Designing a minibinder for adenosylcobinamide kinase

The target is adenosylcobinamide kinase/adenosylcobinamide-phosphate guanylyltransferase from Eubacterium pyruvativorans.

Target sequence: MIFIFGGAYQGKLEYALKRFRLEPSDAVCCDGEEVPPDLTEKKIICHFERLVLYCVKNGMDAPDYVRKLEKKLENRIVIMDDISRGVVPMDPLARRWREANGRVSCFLSSRASETVHVFCGLAETLGKDEEK

Starting binder sequence: GETLYRAEVVLDLDANPDAYVPLSLVDKNGNVVATLKKSDGSLYTSAELISLYKNNDIDSVVKETFKKDGLTVEKIVMGKIEDDIYSLSILARR

This is the structural model for those sequences.
């Protein structure tokens, strides 16, 4: 699995499409209201933070749900917005969502063969040079 | 090599629109090199930054302000994530 993360609007999907020579039709995007029926059939899963939102809205433990999906995420590209920075939300749902995203992103990065951070269109592979 | 400085915040109008935002450019080690401030030295609030964005003033304000600190702003990325939640990212160099 390749994990691509960063803030909203950083160009993560555009980076993935260009680097891996894929088309927009090779991606499925989560919306936070349901699990897409083609989630595990597409090469790219985008807005993975919205799958976490779905878990939080339904009282599920998002890290546990994602661990159970891990085998189906093999050879996929997972794209996730980092929503953990900034002022702490007053809304309890938004707070749980940000906390759960932090836990899920740590898990995905620990399991990924490559983790890429995208910031203002600049892509940086993390931790890759340390693999020995 | 070129030294790049980065700032990133999530702004939430529902949490506290009047909260001061320490929008700070940091180096790769997390050391603060500059913070976005008004001409009187005060910080912007979440509401003020979002208002600048909605009025198409955010780019000019950020660029002009950090230029006074000797920094060239390379890119500003701002957009709505959810109702009343916005992302703001800044890339700059000296």
């Amino acid at each position: 699995m390749i994990f691509i993360f960063g803030g909203a609007y950083q160009g993560k999907l555009e980076y993935a499409l260009k680097r891996f020579r894929l088309e927009p039709s090779d991606a499925v995007c989560c919306d936070g209201e349901e699990v897409p029926p083609d989630l595990t059939e597409k090469k790219i899963i985008c807005h993975f933070e919205r799958l976490v939102l779905y878990c939080v809205k339904n009282g599920m433990d998002a890290p546990d749900y994602v661990r159970k999906l891990e085998k189906k995420l093999e050879n996929r590209i997972v794209i996730m917005d980092d929503i953990s920075r900034g002022v702490v939300p007053m809304d309890p749902l938004a707070r749980r969502w940000r906390e759960a995203n932090g836990r899920v992103s740590c898990f995905l990065s620990s399991r990924a063969s490559e983790t890429v951070h995208v910031f203002c269109g600049l892509a940086e592979t993390l931790g890759k040079d340390e693999e020995k | 090599g070129e030294t790049l400085y980065r700032a990133e915040v999530v702004l939430d109008l529902d949490a506290n629109p009047d909260a001061y935002v320490p929008l700070s450019l940091v180096d790769k080690n997390g050391n603060v090199v500059a913070t976005l401030k008004k001409s009187d030295g005060s910080l912007y609030t979440s509401a003020e930054l979002i208002s600048l964005y909605k009025n198409n003033d955010i780019d000019s304000v950020v660029k002009e302000t950090f230029k006074k600190d000797g920094l060239t702003v390379e890119k500003i990325v701002m957009g709505k994530i959810e109702d009343d939640i916005y992302s703001l990212s800044i890339l700059a160099r000296r």

All structures and binding effects here are predictions from computer-generated interfaces, not measurements.

What happens to predicted affinity for the target when R6Q is introduced into the binder? It falls. Arg6, on the binder's first strand, lies against the target's Phe119 and forms a salt bridge with its Glu124. Glutamine is shorter and uncharged, so it cannot form that bridge. This may explain the loss, though the variant's placement is too uncertain to tell. The starting design remains the running best.

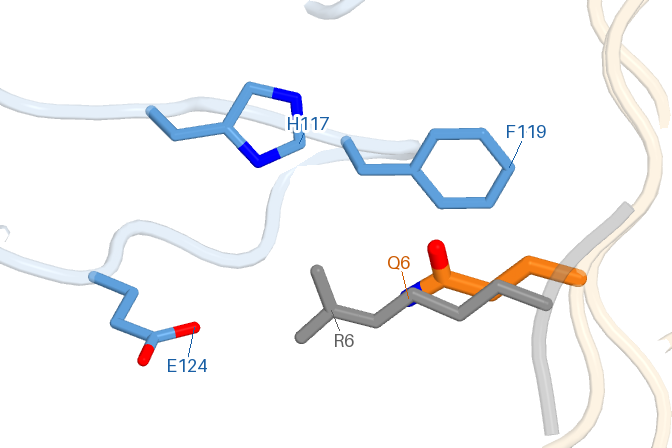
R6Q near the target's His117, Phe119 and Glu124, with the old side chain gray, the new one orange and target residues blue. Only one of the repeated predictions is pictured each time, with dashes for its possible hydrogen bonds; the text counts only contacts that most of the models share.

Does E82Q reduce the binder's predicted affinity? No, it seems steady. Glu82, on the binder's fourth strand, forms a salt bridge with the target's Arg50, whereas glutamine finds no lasting contact. The neighboring Ile81 also loses its backbone hydrogen bond to Arg50, while the binder's Val10 gains contact with the target's Gly86. The bridge appears dispensable in this design, but the substitution is not kept.

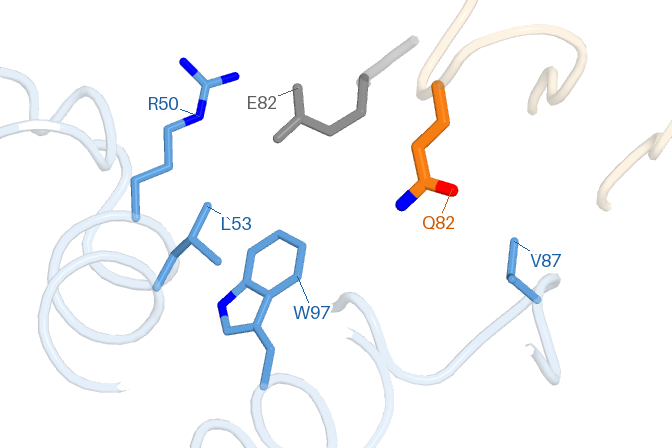
E82Q with the target's Arg50, Leu53, Val87 and Trp97.

Does the D12Y variant retain less predicted affinity than the running best? No, it holds more. Asp12, on the binder's first strand, only grazes the target's Pro89. Tyrosine rests against the target's Pro89, Ala94 and Arg98 and hydrogen-bonds to the backbone of its Ile83. A large ring with a polar tip probably suits a site that offers both nonpolar surface and a backbone partner. D12Y is carried forward.

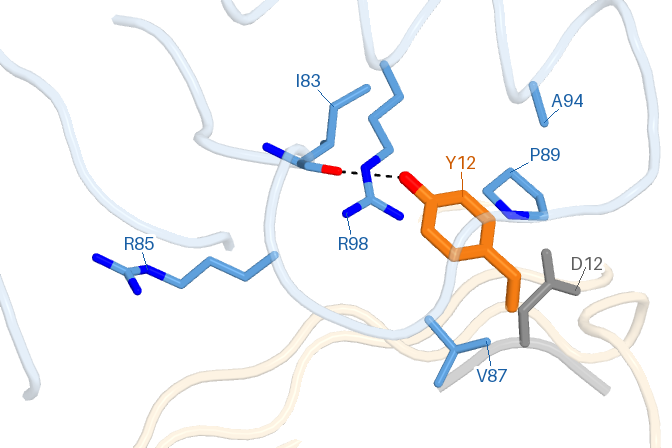
D12Y with the target's Ile83, Pro89, Ala94 and Arg98.

What's the likely effect of E8Y? A gain in binding is predicted. Glu8, also on the binder's first strand, hydrogen-bonds to the backbone of the target's Gly7 and touches its Arg85 and Phe119, but sits near the like-charged Asp82. Tyrosine lies against Gly7, Asp82 and Arg85 and bonds to the Asp82 backbone instead. Replacing charge repulsion with a close-fitting ring plausibly accounts for the gain. E8Y joins the running best.

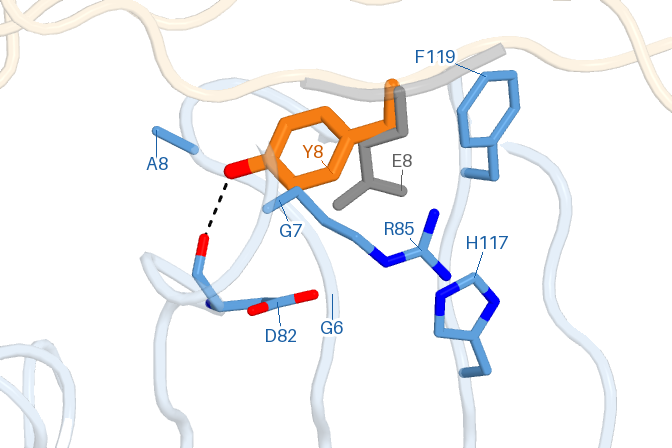
E8Y with the target's Gly7, Asp82, Arg85 and Phe119.

True or false: D14S would cost the binder some of its predicted binding. False; it gains binding in the model. Asp14, in a binder loop, hydrogen-bonds to the backbone of the target's Asp91, which puts two negative charges close together. Serine keeps that bond, nestles against Asp91 and adds hydrogen bonds to the backbone of the target's Met90. A small neutral side chain seems to let the loops meet without repulsion. D14S is kept, so the running best now carries D12Y+E8Y+D14S.

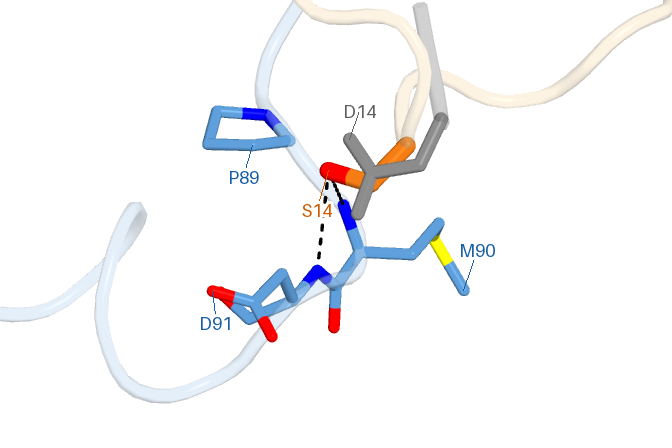
D14S with the target's Pro89, Met90 and Asp91.

What happens to predicted affinity when K80E is introduced? It falls sharply. Position 80, on the binder's fourth strand, makes a backbone hydrogen bond to the target's Tyr9 with either side chain, so local contacts don't explain the drop. Farther away, the binder's Tyr12 loses its hold on the target's Ile83 and Arg98, and Ser14 loses a bond to the target's Met90. The charge reversal is dropped.

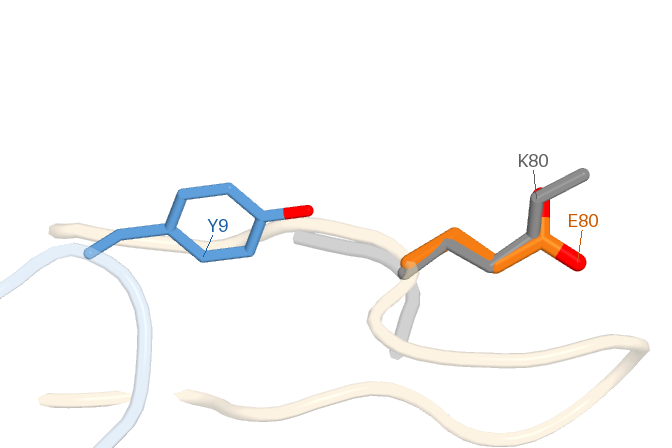
K80E beside the target's Tyr9.

Does Y20K reduce the binder's predicted affinity? No, it seems unchanged. In this binder loop, both tyrosine and lysine only brush the target's Val87, so there is probably little to gain or lose. The binder's Ser14 gives up one bond to the target's Met90 without evident cost. Tyr20 stays.

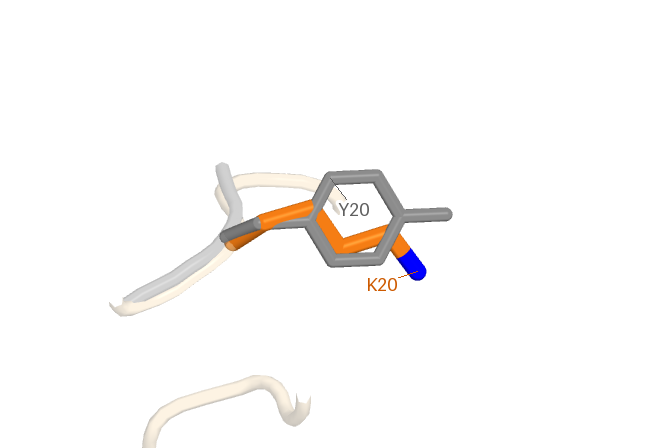
Y20K, with no target residue close enough to be drawn.

Does the E82Q variant, made this time from the three-substitution design, retain less predicted affinity than the running best? Yes, it retains far less. Glutamine still touches the target's Trp97, as the binder's Glu82 now does, but the salt bridge to Arg50 becomes an ordinary hydrogen bond. The binder's Tyr12 and Ser14 also lose contacts with the target's Arg98 and Met90, respectively. Since the same substitution was tolerated earlier, the charge may matter only in the revised interface. Glu82 is retained.

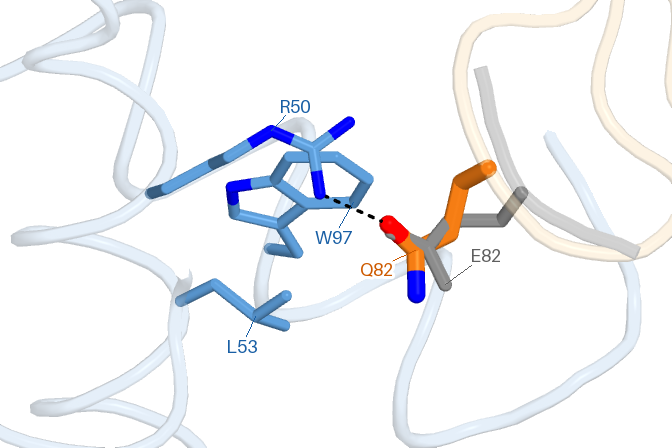
E82Q with the target's Arg50, Leu53 and Trp97.

What's the likely effect of S89R? A large loss in binding is predicted. Ser89, on the binder's fifth strand, hydrogen-bonds to the target's Gln10 and sits against its Phe119. With arginine, the model cannot place the binder reliably. A long, charged side chain may simply not fit where serine does, and the substitution is discarded.

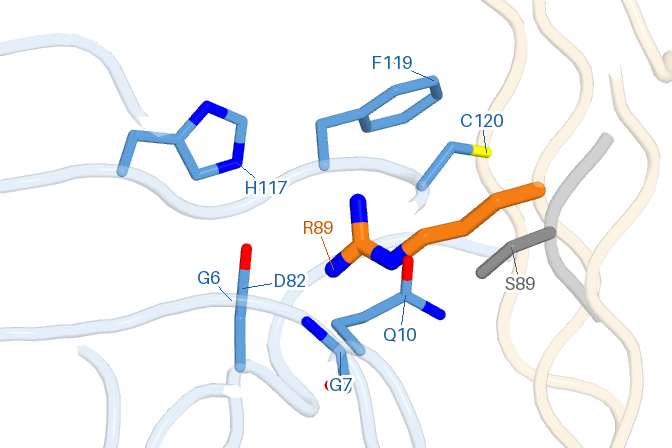
S89R with the target's Gln10, Asp82, His117 and Phe119.

True or false: L91Y would cost the binder some of its predicted binding. True, and the computed loss is large. Leu91, on the same binder strand, fits against a nonpolar patch formed by the target's Phe119, Cys120 and Leu122. The tyrosine variant yields no trustworthy arrangement of the complex. Its longer, rigid ring and polar hydroxyl may suit the patch poorly, and Leu91 stays.

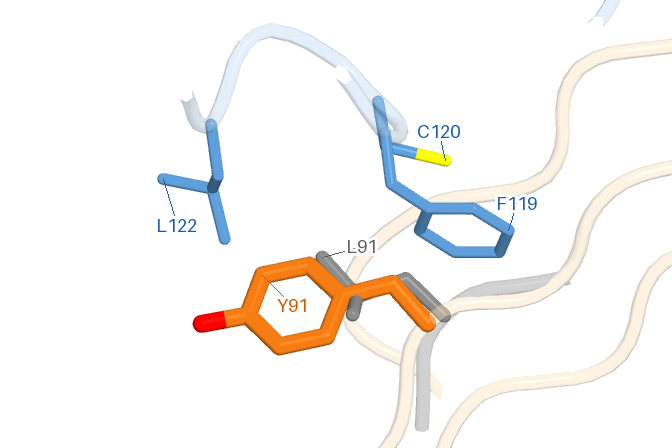
L91Y with the target's Phe119, Cys120 and Leu122.

What happens to predicted affinity when Y12D restores the binder's original aspartate? It falls steeply. Aspartate keeps contact with the target's Pro89 but gives up Ala94, Arg98 and the hydrogen bond to the Ile83 backbone. The binder's Ser14 also loses its bonds to the target's Met90 and Asp91, which suggests that the tyrosine helps position the neighboring loop. Tyr12 is retained.

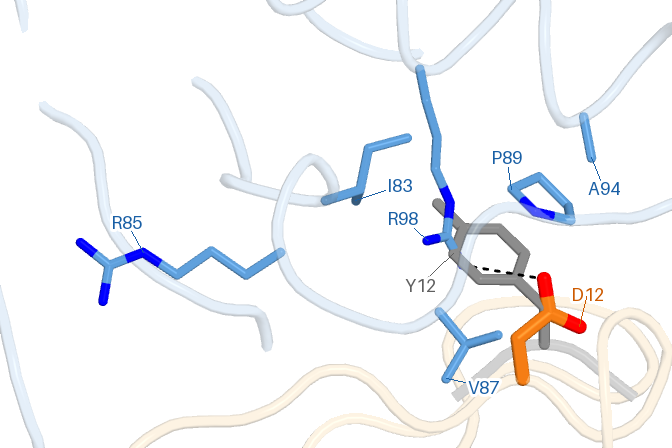
Y12D with the target's Ile83, Pro89, Ala94 and Arg98.

Does N16D reduce the binder's predicted affinity? No, it seems to hold level. Asn16, in the binder loop that carries Ser14, only skims the target's Val88 and Met90, and the similarly sized aspartate does likewise. A negative charge appears tolerable at this edge of the interface, but the running best is unchanged.

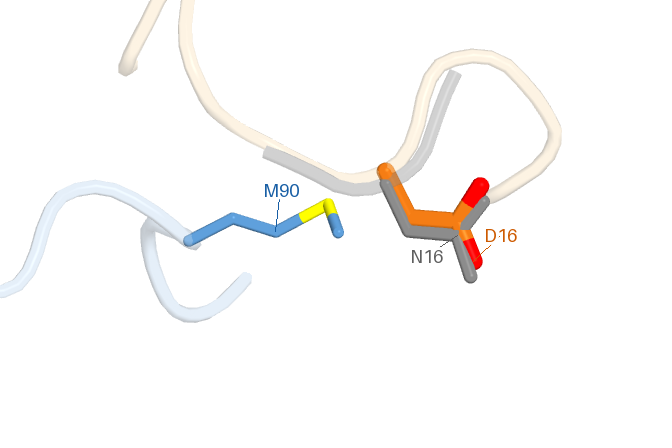
N16D beside the target's Met90.

Does the K75N variant retain less predicted affinity than the running best? No, it retains about the same. Lys75, on the binder's fourth strand, touches the target's Cys120, and asparagine preserves that contact. Neither the length nor the charge of lysine seems essential here. The substitution is not carried forward.

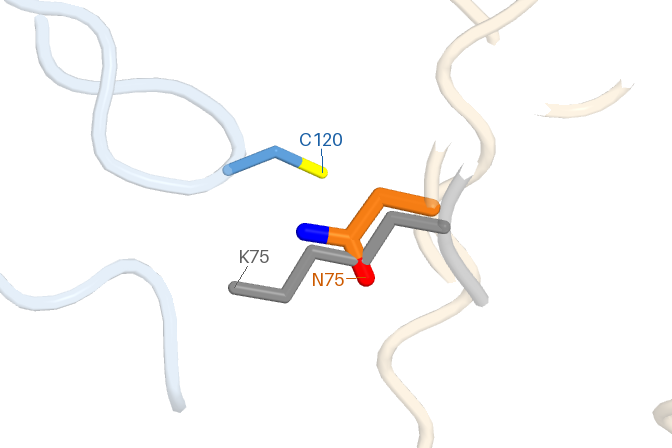
K75N beside the target's Cys120.

What's the likely effect of K80M? The model predicts a large loss in binding. Methionine resembles lysine in length but is uncharged, and it keeps the backbone hydrogen bond to the target's Tyr9. The binder's Tyr12 again loses the target's Arg98, and Ser14 its bonds to Met90, while the binder's Ala15 and Asn16 pick up contacts. The harm from K80E therefore seems to involve more than adding a negative charge. Lys80 stays.

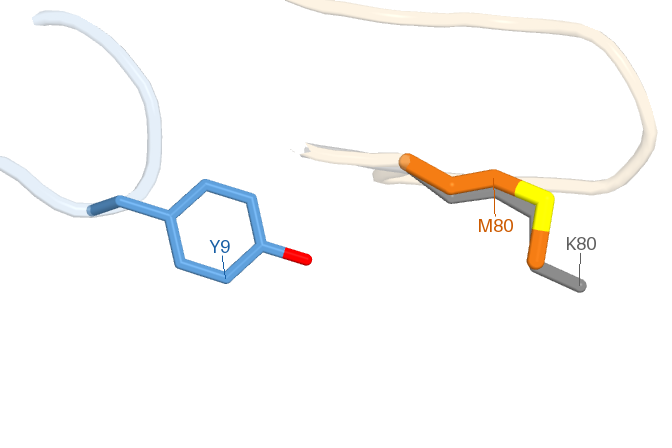
K80M beside the target's Tyr9.

True or false: I81R would cost the binder some of its predicted binding. True, much of the modelled binding is lost. The binder's Ile81 rests against the target's Ala8 and Trp97 while its backbone hydrogen-bonds to Arg50. The arginine variant cannot be positioned with confidence. A long, charged side chain is probably a poor replacement at this nonpolar contact, and it is not kept.

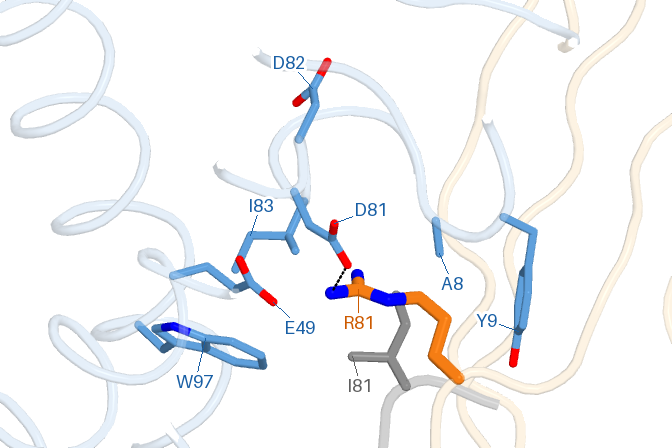
I81R with the target's Ala8, Glu49, Asp81 and Trp97.

What happens to predicted affinity when N16I is introduced? It declines. Isoleucine makes fuller contact with the target's Met90 than asparagine does, but the binder's Ser14 loses hydrogen bonds to the target's Met90 and Asp91, and Tyr12 loses contact with Arg98. Because aspartate was tolerated here, the branched, nonpolar side chain may be shifting the loop. Asn16 remains.

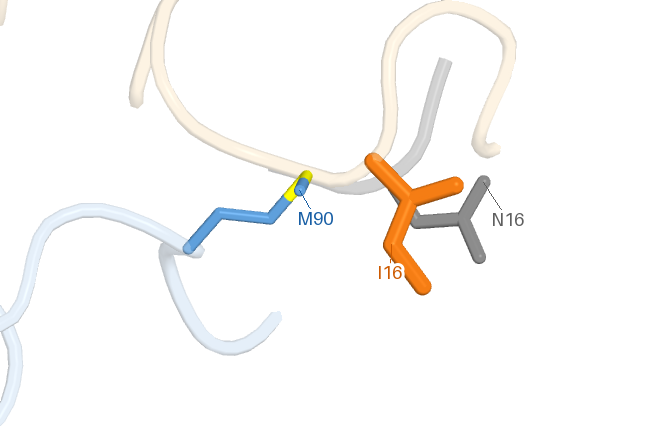
N16I beside the target's Met90.

Does K80F reduce the binder's predicted affinity? Yes, it seems to decrease greatly. The backbone hydrogen bond to the target's Tyr9 survives, yet the binder's Tyr12 and Ser14 once more lose contacts with the target's Arg98 and Met90. Acidic, flexible nonpolar and aromatic replacements all remove lysine's positive charge, so that charge may matter, although no direct contact shows why. Lys80 is retained.

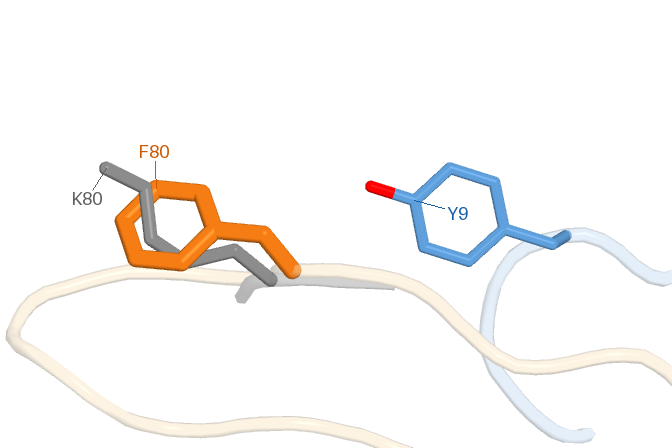
K80F beside the target's Tyr9.

Does the I81E variant retain less predicted affinity than the running best? Yes, it retains much less. Glutamate keeps the backbone bond to the target's Arg50 and adds a hydrogen bond to the Ala8 backbone. However, it loses contact with the target's Trp97 and lies near its acidic Glu49 and Asp81. Repulsion may contribute, but arginine also fared poorly, so losing isoleucine's nonpolar fit is the likelier shared cause. The binder keeps Ile81.

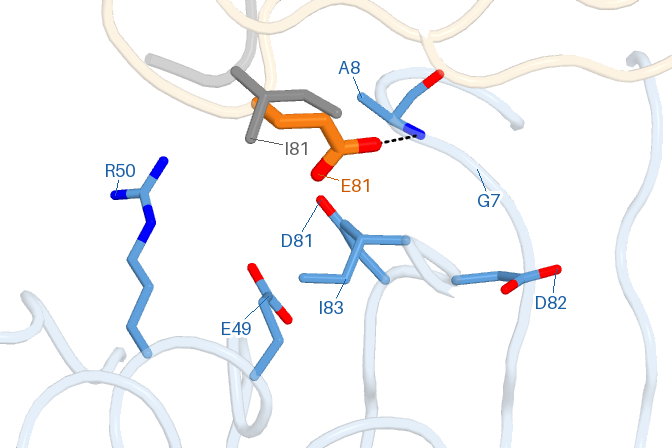
I81E with the target's Ala8, Glu49, Arg50, Asp81 and Ile83.

What's the likely effect of Y8W? No real change in binding is predicted. Like the binder's Tyr8, tryptophan lies against the target's Gly7, Asp82 and Arg85. It gives up the hydrogen bond to the Asp82 backbone but reaches the target's Phe119, and these changes may offset each other. Either neutral ring seems to serve, and Tyr8 stays.

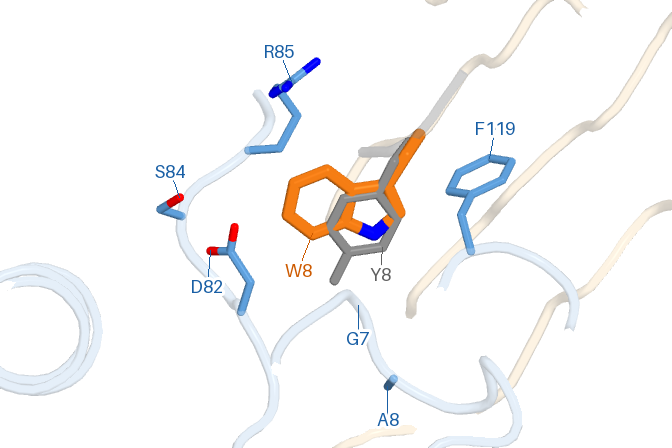
Y8W with the target's Gly7, Asp82, Arg85 and Phe119.

The best design overall carries E8Y+D12Y+D14S. It is predicted to bind far better than the starting design, and its interface is modelled with confidence.

Final binder sequence: GETLYRAYVVLYLSANPDAYVPLSLVDKNGNVVATLKKSDGSLYTSAELISLYKNNDIDSVVKETFKKDGLTVEKIVMGKIEDDIYSLSILARR

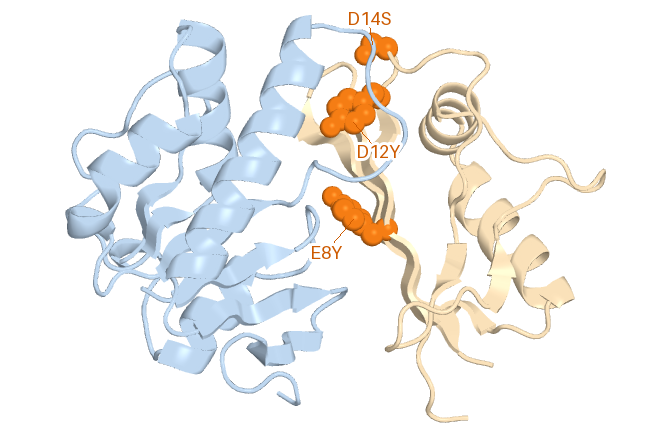
The whole final complex, with the target pale blue, the binder pale orange and the side chains that differ from the start as orange spheres.

For this target, the predictions favor aromatic side chains at two positions on the binder's first strand. Tyrosine or tryptophan at position 8 covers the target's Gly7, Asp82 and Arg85, while tyrosine at 12 reaches its Ile83 backbone, Pro89, Ala94 and Arg98. In the following loop, a small neutral serine at 14 suits the backbone of the target's Met90 and Asp91.

The predictions also favor keeping the binder's Ile81 against the target's Ala8 and Trp97, Leu91 against its Phe119, Cys120 and Leu122, and the small Ser89 beside its Gln10. Three charged binder residues are worth preserving: Arg6 for the target's Glu124, Glu82 for its Arg50 in the final design, and Lys80, whose side-chain role remains unexplained. Binder positions 20 and 75 tolerate the replacements tried, and 16 accepts aspartate but not isoleucine.

The modelled results argue against acidic residues at binder positions 8, 12 and 14, either charge at 81, and bulkier side chains at 89 and 91. They also disfavor gaining a local contact at the expense of those that Tyr12 and Ser14 make with the target.